A binder for this site on RuvC, the bacterial crossover junction endodeoxyribonuclease, faced a mixed chemical problem. It had to cover nonpolar side chains on several helices and a strand, while giving nearby backbone and polar groups partners to replace the water they lost. All structures and binding outcomes described here were predicted, not measured.

The target sequence was: MAICRILGIDPGSRITGYGIIDVRGTAIDYVDSGCIRLATQLMPQRLMTIHQGIFELVQQYHPQQFAIEAIFVHKNPNSALKLGQARGVAICAAVLSGLSINEYAAKSIKQAVVGKGGADKIQVQHMVKILLNRQGAIQSDAADALAVAITHAHHLQTLACQRPRQTDYWVNGNAS

The starting design, a 70-residue minibinder, was: GLSAEELRERALSYFEGQPSPEFQARNIFRFLGVRELEELLSRVSPEMSREEKEDEVYRRAVQILERRQQ

Co-folded model of the target and the binder:
Amino acid sequence: MAICRILGIDPGSRITGYGIIDVRGTAIDYVDSGCIRLATQLMPQRLMTIHQGIFELVQQYHPQQFAIEAIFVHKNPNSALKLGQARGVAICAAVLSGLSINEYAAKSIKQAVVGKGGADKIQVQHMVKILLNRQGAIQSDAADALAVAITHAHHLQTLACQRPRQTDYWVNGNAS
Amino acid sequence: GLSAEELRERALSYFEGQPSPEFQARNIFRFLGVRELEELLSRVSPEMSREEKEDEVYRRAVQILERRQQ
């Protein structure tokens, strides 16, 4: 079975979370997670820091796939705009690095990680630690980014389970 | 006795047809050893519905891992 390394991103204009996991068959394994902290910078510098940070993560970890939470319109329009800017820069960094973009709605993330789409953020973060067998604290934005990566892993494993296996027996059964 | 793989497959049988719960269970149960997997299965009785069996083994597996993380 091939190993697929996934970089997950939780974009934010003050803190951008990242999570990296390996997928091998049905197993998901923790690789790394952390945050890109932006709070003291003006917005243009925040966007540059996000872009550079993701580029450096790609150079360090060589992920094969990229996953990010799909945008959801908040009650606060100003927060939605800043999130959109941070998200757009993260996507740009991934595309420039040659990665395809995989987007997941919050409901899908909750379903994949907790088993129900109505879970709250604390339940998601708790289950991230359980699913990855992690001890100790994980910063909340990093946990959210790992949740996005786990959701993509679930998608990959679901697609693999739906595909026919052993349908090309002629190739495998050629004894001459 | 049964191997860890055989015990995991028995526990996972309660999740058939539910892709998300099965995905979670597969990843949780692989961290459990033979004794812990035997404990999960011992909490299930023939009178339970499949949903009750699913909830029981899943909840207990999470509890075991939670204790390790303390």
């Amino acid at each position: 079975m091939a190993i697929c390394r996934i970089l997950g991103i939780d974009p934010g204009s003050r803190i951008t979370g990242y999570g990296i996991i390996d997928v091998r068959g049905t197993a998901i394994d923790y690789v790394d997670s952390g945050c890109i902290r932006l709070a003291t910078q003006l917005m243009p510098q925040r966007l540059m820091t996000i872009h550079q940070g993701i580029f450096e993560l790609v150079q360090q970890y060589h992920p094969q796939q990229f996953a990010i939470e799909a945008i959801f319109v908040h009650k606060n329009p100003n927060s939605a705009l800043k999130l959109g800017q941070a998200r757009g820069v993260a996507i740009c960094a991934a595309v420039l690095s040659g990665l395809s973009i995989n987007e997941y709605a919050a409901k899908s993330i909750k379903q994949a990680v907790v088993g129900k789409g109505g879970a709250d953020k604390i339940q998601v973060q708790h289950m991230v630690k359980i699913l990855l067998n992690r001890q100790g604290a994980i910063q909340s934005d990093a946990a959210d980014a790992l949740a996005v990566a786990i959701t993509h892993a679930h998608h990959l494993q679901t697609l693999a389970c739906q595909r026919p296996r052993q349908t090309d027996y002629w190739v495998n059964g050629n004894a001459s | 006795g049964l191997s860890a793989e055989e015990l995991r497959e028995r526990a996972l049988s309660y999740f058939e047809g539910q892709p998300s719960p099965e995905f979670q269970a597969r990843n949780i149960f692989r961290f459990l050893g033979v004794r812990e997997l035997e404990e999960l299965l011992s909490r299930v009785s023939p009178e339970m519905s499949r949903e009750e069996k699913e909830d029981e083994v899943y909840r207990r597996a999470v509890q075991i891992l939670e204790r390790r993380q303390q």

Helix 2 of the binder supplied most of the interface, from S20 to F31, reaching the target's helices and its T26 to D29 segment. Helix 4 lay against the target between H126 and Q135. Each mutant was built on the current lead, initially this design, and compared with it.

The first mutant, Y58M, replaced a helix 4 tyrosine that only grazed target M127. It was predicted to bind far worse, and no reliable complex emerged. So slight a contact did not explain the loss, although the ring may have supported the binder's own fold.

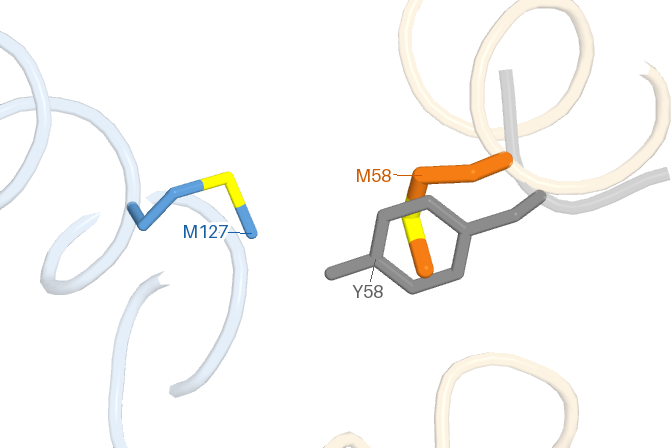
Y58M is overlaid on the earlier pose near target M127, with the old side chain gray, the new one orange and target residues blue. Only one of the repeated predictions is pictured each time, with dashes for its possible hydrogen bonds; some don't hold up in repeat predictions, and the text doesn't count them.

Q69L changed a glutamine near the end of helix 4 that hydrogen-bonded to the backbone of target K129 and R134 and rested against both, as well as Q135. The mutation was predicted to be strongly deleterious, leaving the binder's placement uncertain. Leucine has no side-chain amide, so an anchor for the helix end was probably lost.

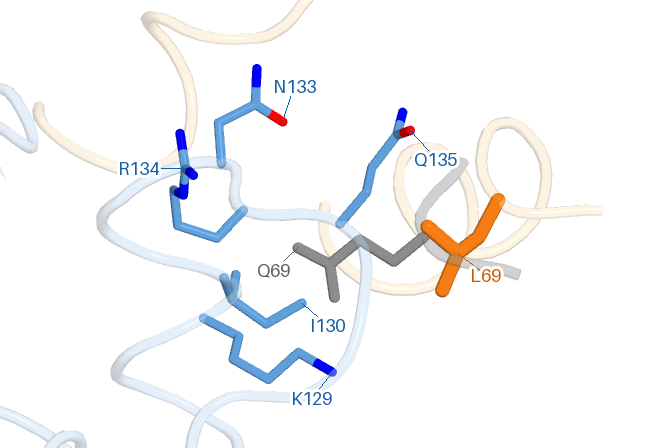
Q69L is overlaid on the earlier pose beside target K129, R134 and Q135.

S20E+I28M altered two helix 2 residues. S20 touched target Q111 and hydrogen-bonded to H154, while binder I28 lay against target I130 and L131. The pair was predicted to destabilize the complex greatly, and no dependable pose was found. Either the added charge or the more flexible methionine could have been responsible.

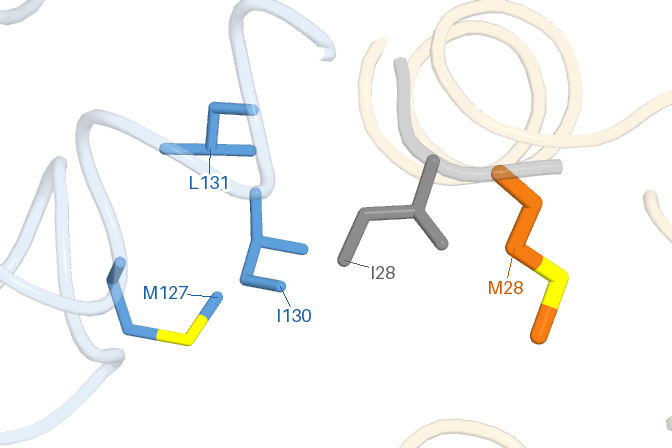
I28M is overlaid on the earlier pose near target M127, I130 and L131.

F31H exchanged a helix 2 phenylalanine that sat against target L132 and N133. This mutant was predicted to bind better and became the current lead. H31 kept the N133 contact and added a hydrogen bond to the backbone of target L131, although binder Q69 no longer packed against target R134. Histidine probably suited this spot, where a target helix gives way to a loop, because its flat ring could also satisfy a backbone polar group.

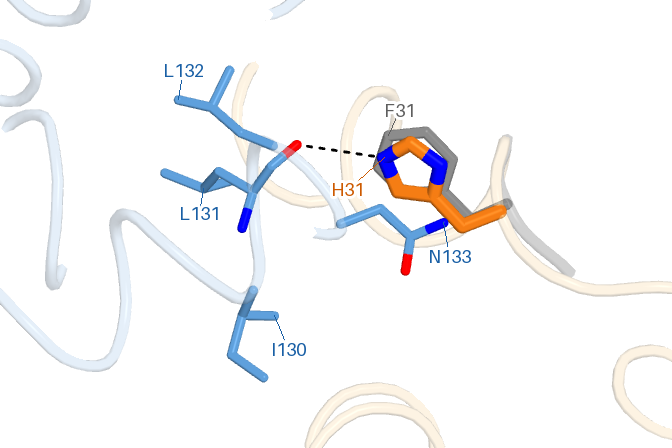
F31H is shown with target L131, L132 and N133.

In F23Y+E66D, the original helix 2 phenylalanine was nestled among target I28, A153, H154 and Q157, and the helix 4 glutamate packed against and hydrogen-bonded to target H126. Predicted binding was far worse, with no trustworthy arrangement of the chains. The tyrosine hydroxyl may have lacked a partner, or the shorter aspartate may have fallen short of H126.

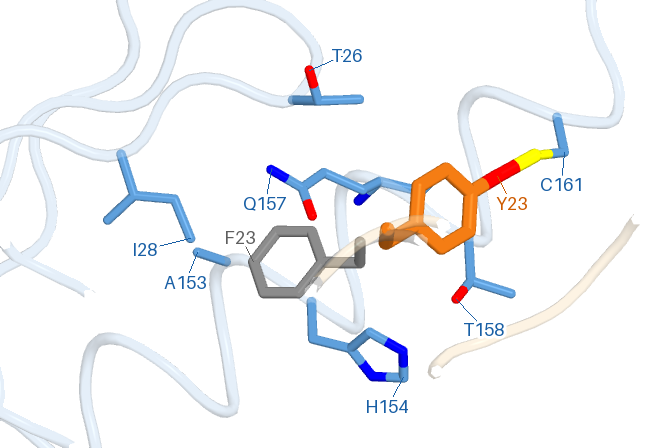
F23Y is shown with target I28, A153, H154 and Q157.

H31T+V62I replaced the histidine that engaged target L131 and N133, along with a helix 4 valine that brushed target I130. The combination was predicted to be highly deleterious. T31 lost the backbone hydrogen bond and scarcely reached N133, and binder Q69 stopped packing against target K129. New contacts, from I62 to target M127 and from binder Q24 to target V114, apparently did not compensate. Threonine may have been too short, but its effect was not isolated.

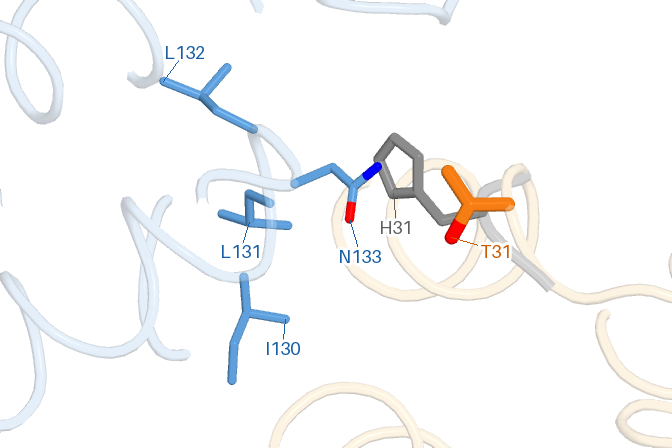
H31T is shown beside target L131, L132 and N133.

R26S+R68H removed two arginines. R26 in helix 2 leaned on target T26, whereas R68 in helix 4 only skimmed target N133 and Q135. The mutant was predicted to bind much worse and could not be placed reliably. Both mutations reduced reach and positive charge, and this pair alone could not show which mattered.

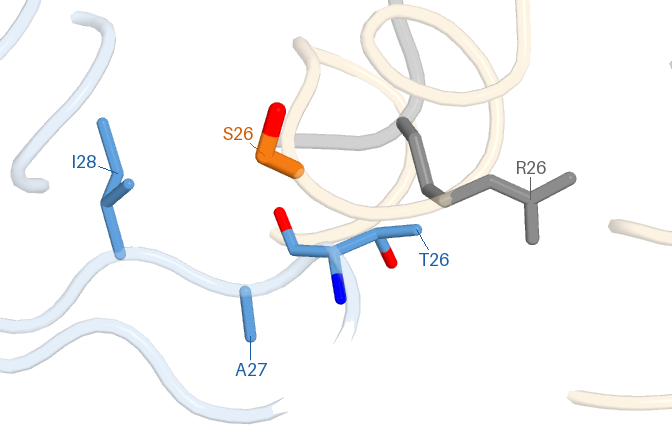
R26S is overlaid on the earlier pose near target T26, A27 and I28.

E66F put an aromatic ring in place of the helix 4 glutamate bonded to target H126. It was predicted to destabilize the complex severely, and no clear binding mode remained. Phenylalanine could not reproduce the carboxylate's hydrogen bond, which suggested that H126 needed a polar partner more than nonpolar cover.

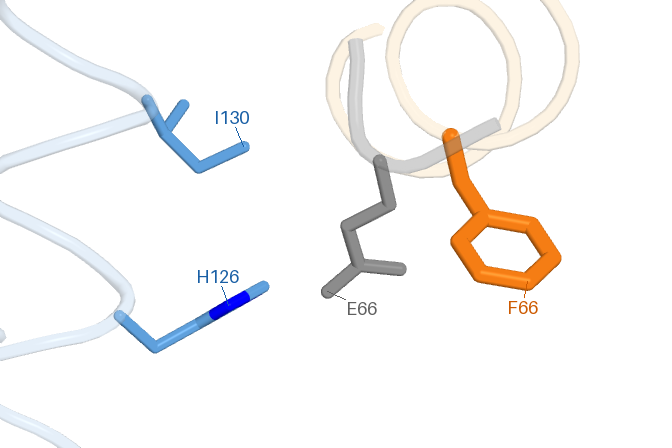
E66F is overlaid on the earlier pose beside target H126 and I130.

R26T+I28V shortened the helix 2 arginine that met target T26 and the isoleucine that met target I130 and L131. The predicted effect was strongly deleterious, with no convincing pose. Smaller side chains may have left gaps, and both threonine and valine tend to be poor helix formers, but neither mutation could be blamed individually.

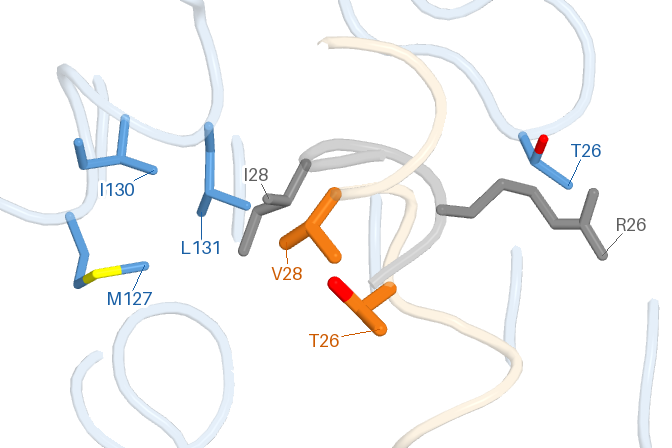
R26T+I28V is overlaid on the earlier pose near target T26, I130 and L131.

S20D introduced a carboxylate where the helix 2 serine hydrogen-bonded to target H154. This mutant was predicted to bind far worse. D20 still bonded to H154, but the binder shifted and F23 lost contact with target I28. A larger, charged residue seemed hard to accommodate here, consistent with the earlier mutant containing S20E. Preserving a hydrogen bond did not guarantee that the surrounding packing survived.

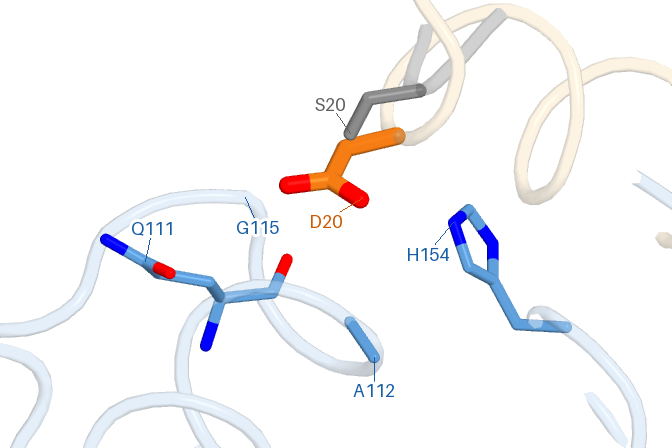
S20D is shown near target Q111 and H154, with the old binder overlaid on the new pose.

F23Q+R30E changed the ring lodged among target I28, A153, H154 and Q157, together with a helix 2 arginine facing the target strand. R30 touched target A27, hydrogen-bonded to the backbone of target I28 and formed a salt bridge with D29, though it also lay near the like-charged target R24. A large destabilization was predicted, and the binding geometry was unresolved. Glutamate may have repelled D29, while glutamine gave up aromatic packing, and either could have sufficed.

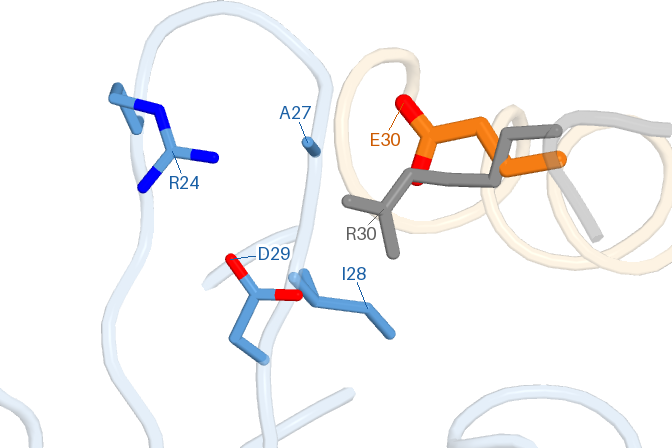
R30E is overlaid on the earlier pose beside target R24, A27, I28 and D29.

R26S was then made alone, trimming the arginine that rested on target T26. It was predicted to be severely deleterious and yielded no reliable pose. R68H was therefore not needed to account for the earlier double mutant's result. The modest T26 contact did not fully explain the effect, so arginine's charge or helix preference may also have mattered.

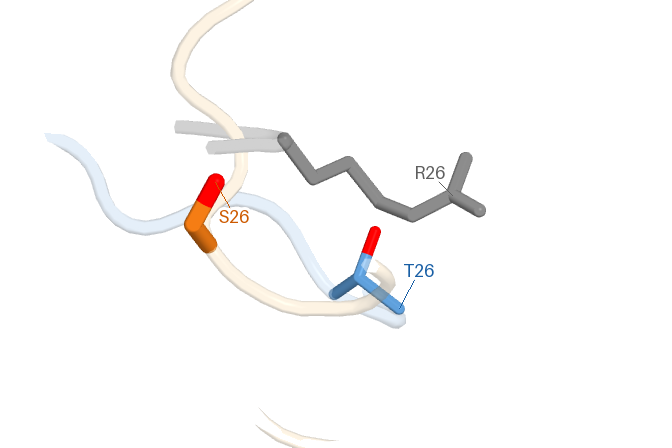
R26S is overlaid on the earlier pose next to target T26.

F23M substituted a flexible nonpolar chain for the ring that contacted target I28, A153, H154 and Q157. Binding was predicted to be much worse, with no well-defined complex. Hydrophobicity alone seemed insufficient at this position, which probably needed a broad, rigid surface of suitable shape.

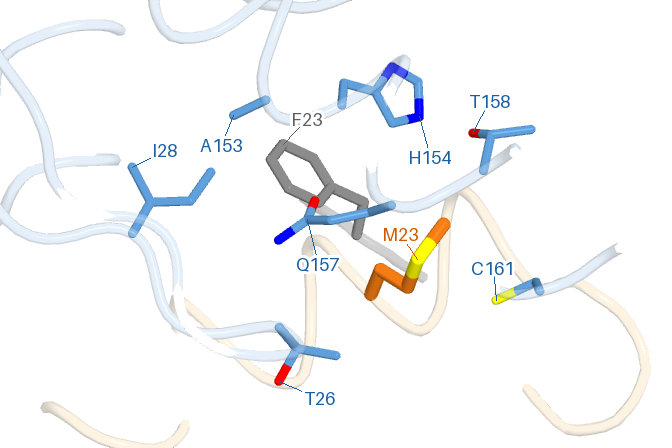
F23M is shown among target I28, A153, H154 and Q157.

N27I replaced a helix 2 asparagine that hydrogen-bonded to the backbone of target T26 and I28 and also packed against the latter. The mutation was predicted to destabilize the complex greatly, leaving its geometry in doubt. Isoleucine, although similar in size, probably left those backbone groups without a partner.

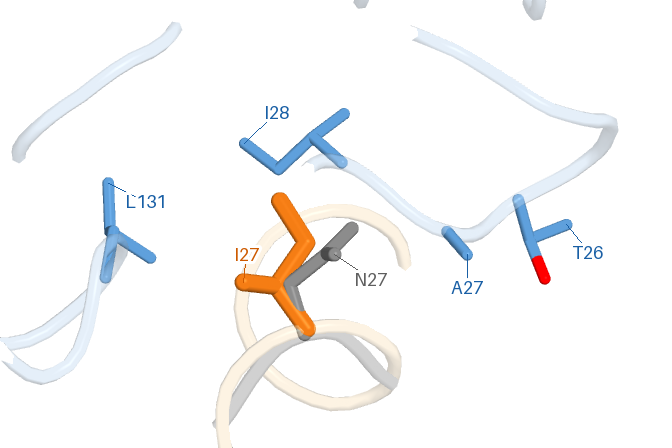
N27I is shown with target T26, A27, I28 and L131.

H31E placed an acid where histidine bonded to the backbone of target L131 and touched N133. The mutant was predicted to bind far worse, and no credible pose was obtained. Charged glutamate could neither donate a hydrogen bond to a backbone carbonyl nor offer the ring shared by histidine and phenylalanine, which may explain the loss.

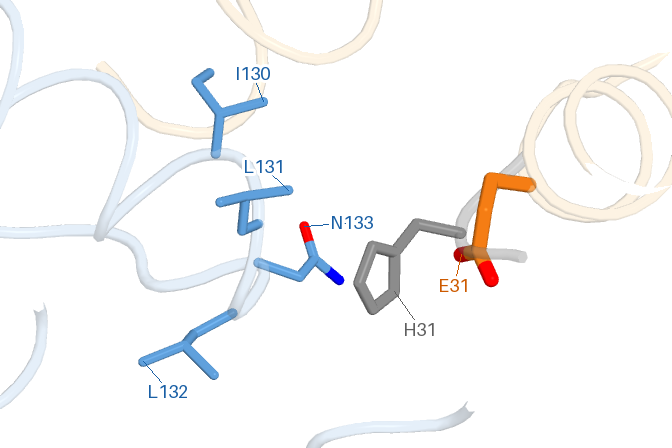
H31E is overlaid on the earlier pose near target L131, L132 and N133.

F23W+Q24R enlarged two neighbors in helix 2. F23 lay against target I28, A153, H154 and Q157, and Q24 hydrogen-bonded to the backbone of target Q111 and A112. The pair was predicted to be highly beneficial, and the mutant became the current lead. W23 retained the old contacts, reached target I150 and hydrogen-bonded to the backbone of target T26. Binder R24 kept the backbone bonds and added packing against target L131. Elsewhere, binder S20 settled against target H154, and binder V62 against target I130. The indole probably supplied both fuller packing and a well-placed NH donor, while arginine combined polar bonding with a longer aliphatic stem. Neither mutation was tested alone, so the credit belonged to the pair.

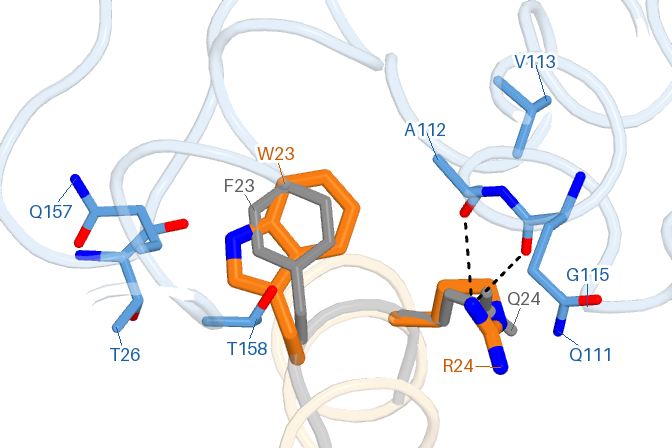
F23W+Q24R is shown with target T26, Q111, A112 and Q157.

The best design overall carried F23W+Q24R+F31H and was predicted to bind far better than the starting design, with a confidently modelled interface.

Its sequence was: GLSAEELRERALSYFEGQPSPEWRARNIFRHLGVRELEELLSRVSPEMSREEKEDEVYRRAVQILERRQQ

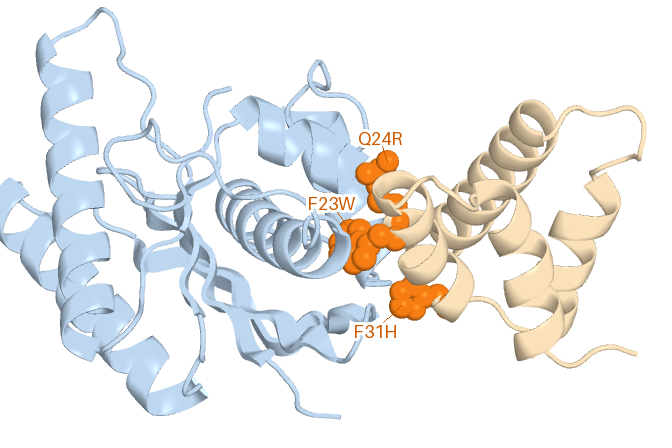
The final complex is shown with the target pale blue, the binder pale orange and the side chains that differ from the start as orange spheres.

For this target, the predictions favored side chains that combined packing with hydrogen bonds to its backbone. On binder helix 2, that meant tryptophan at 23 together with arginine at 24, asparagine at 27, histidine at 31, and arginine at 30 opposite target D29. A small serine at 20, arginine at 26 and nonpolar isoleucine at 28 completed that face, although positions 24, 28 and 30 were varied only in pairs. On helix 4, V62 and L65 covered target I130, while E66 and Q69 provided polar anchors. The predictions argued against acids at binder positions 20 and 31, nonpolar replacements at 27, 66 and 69, a short side chain at 26, and loss of the aromatic ring at 23 or 58.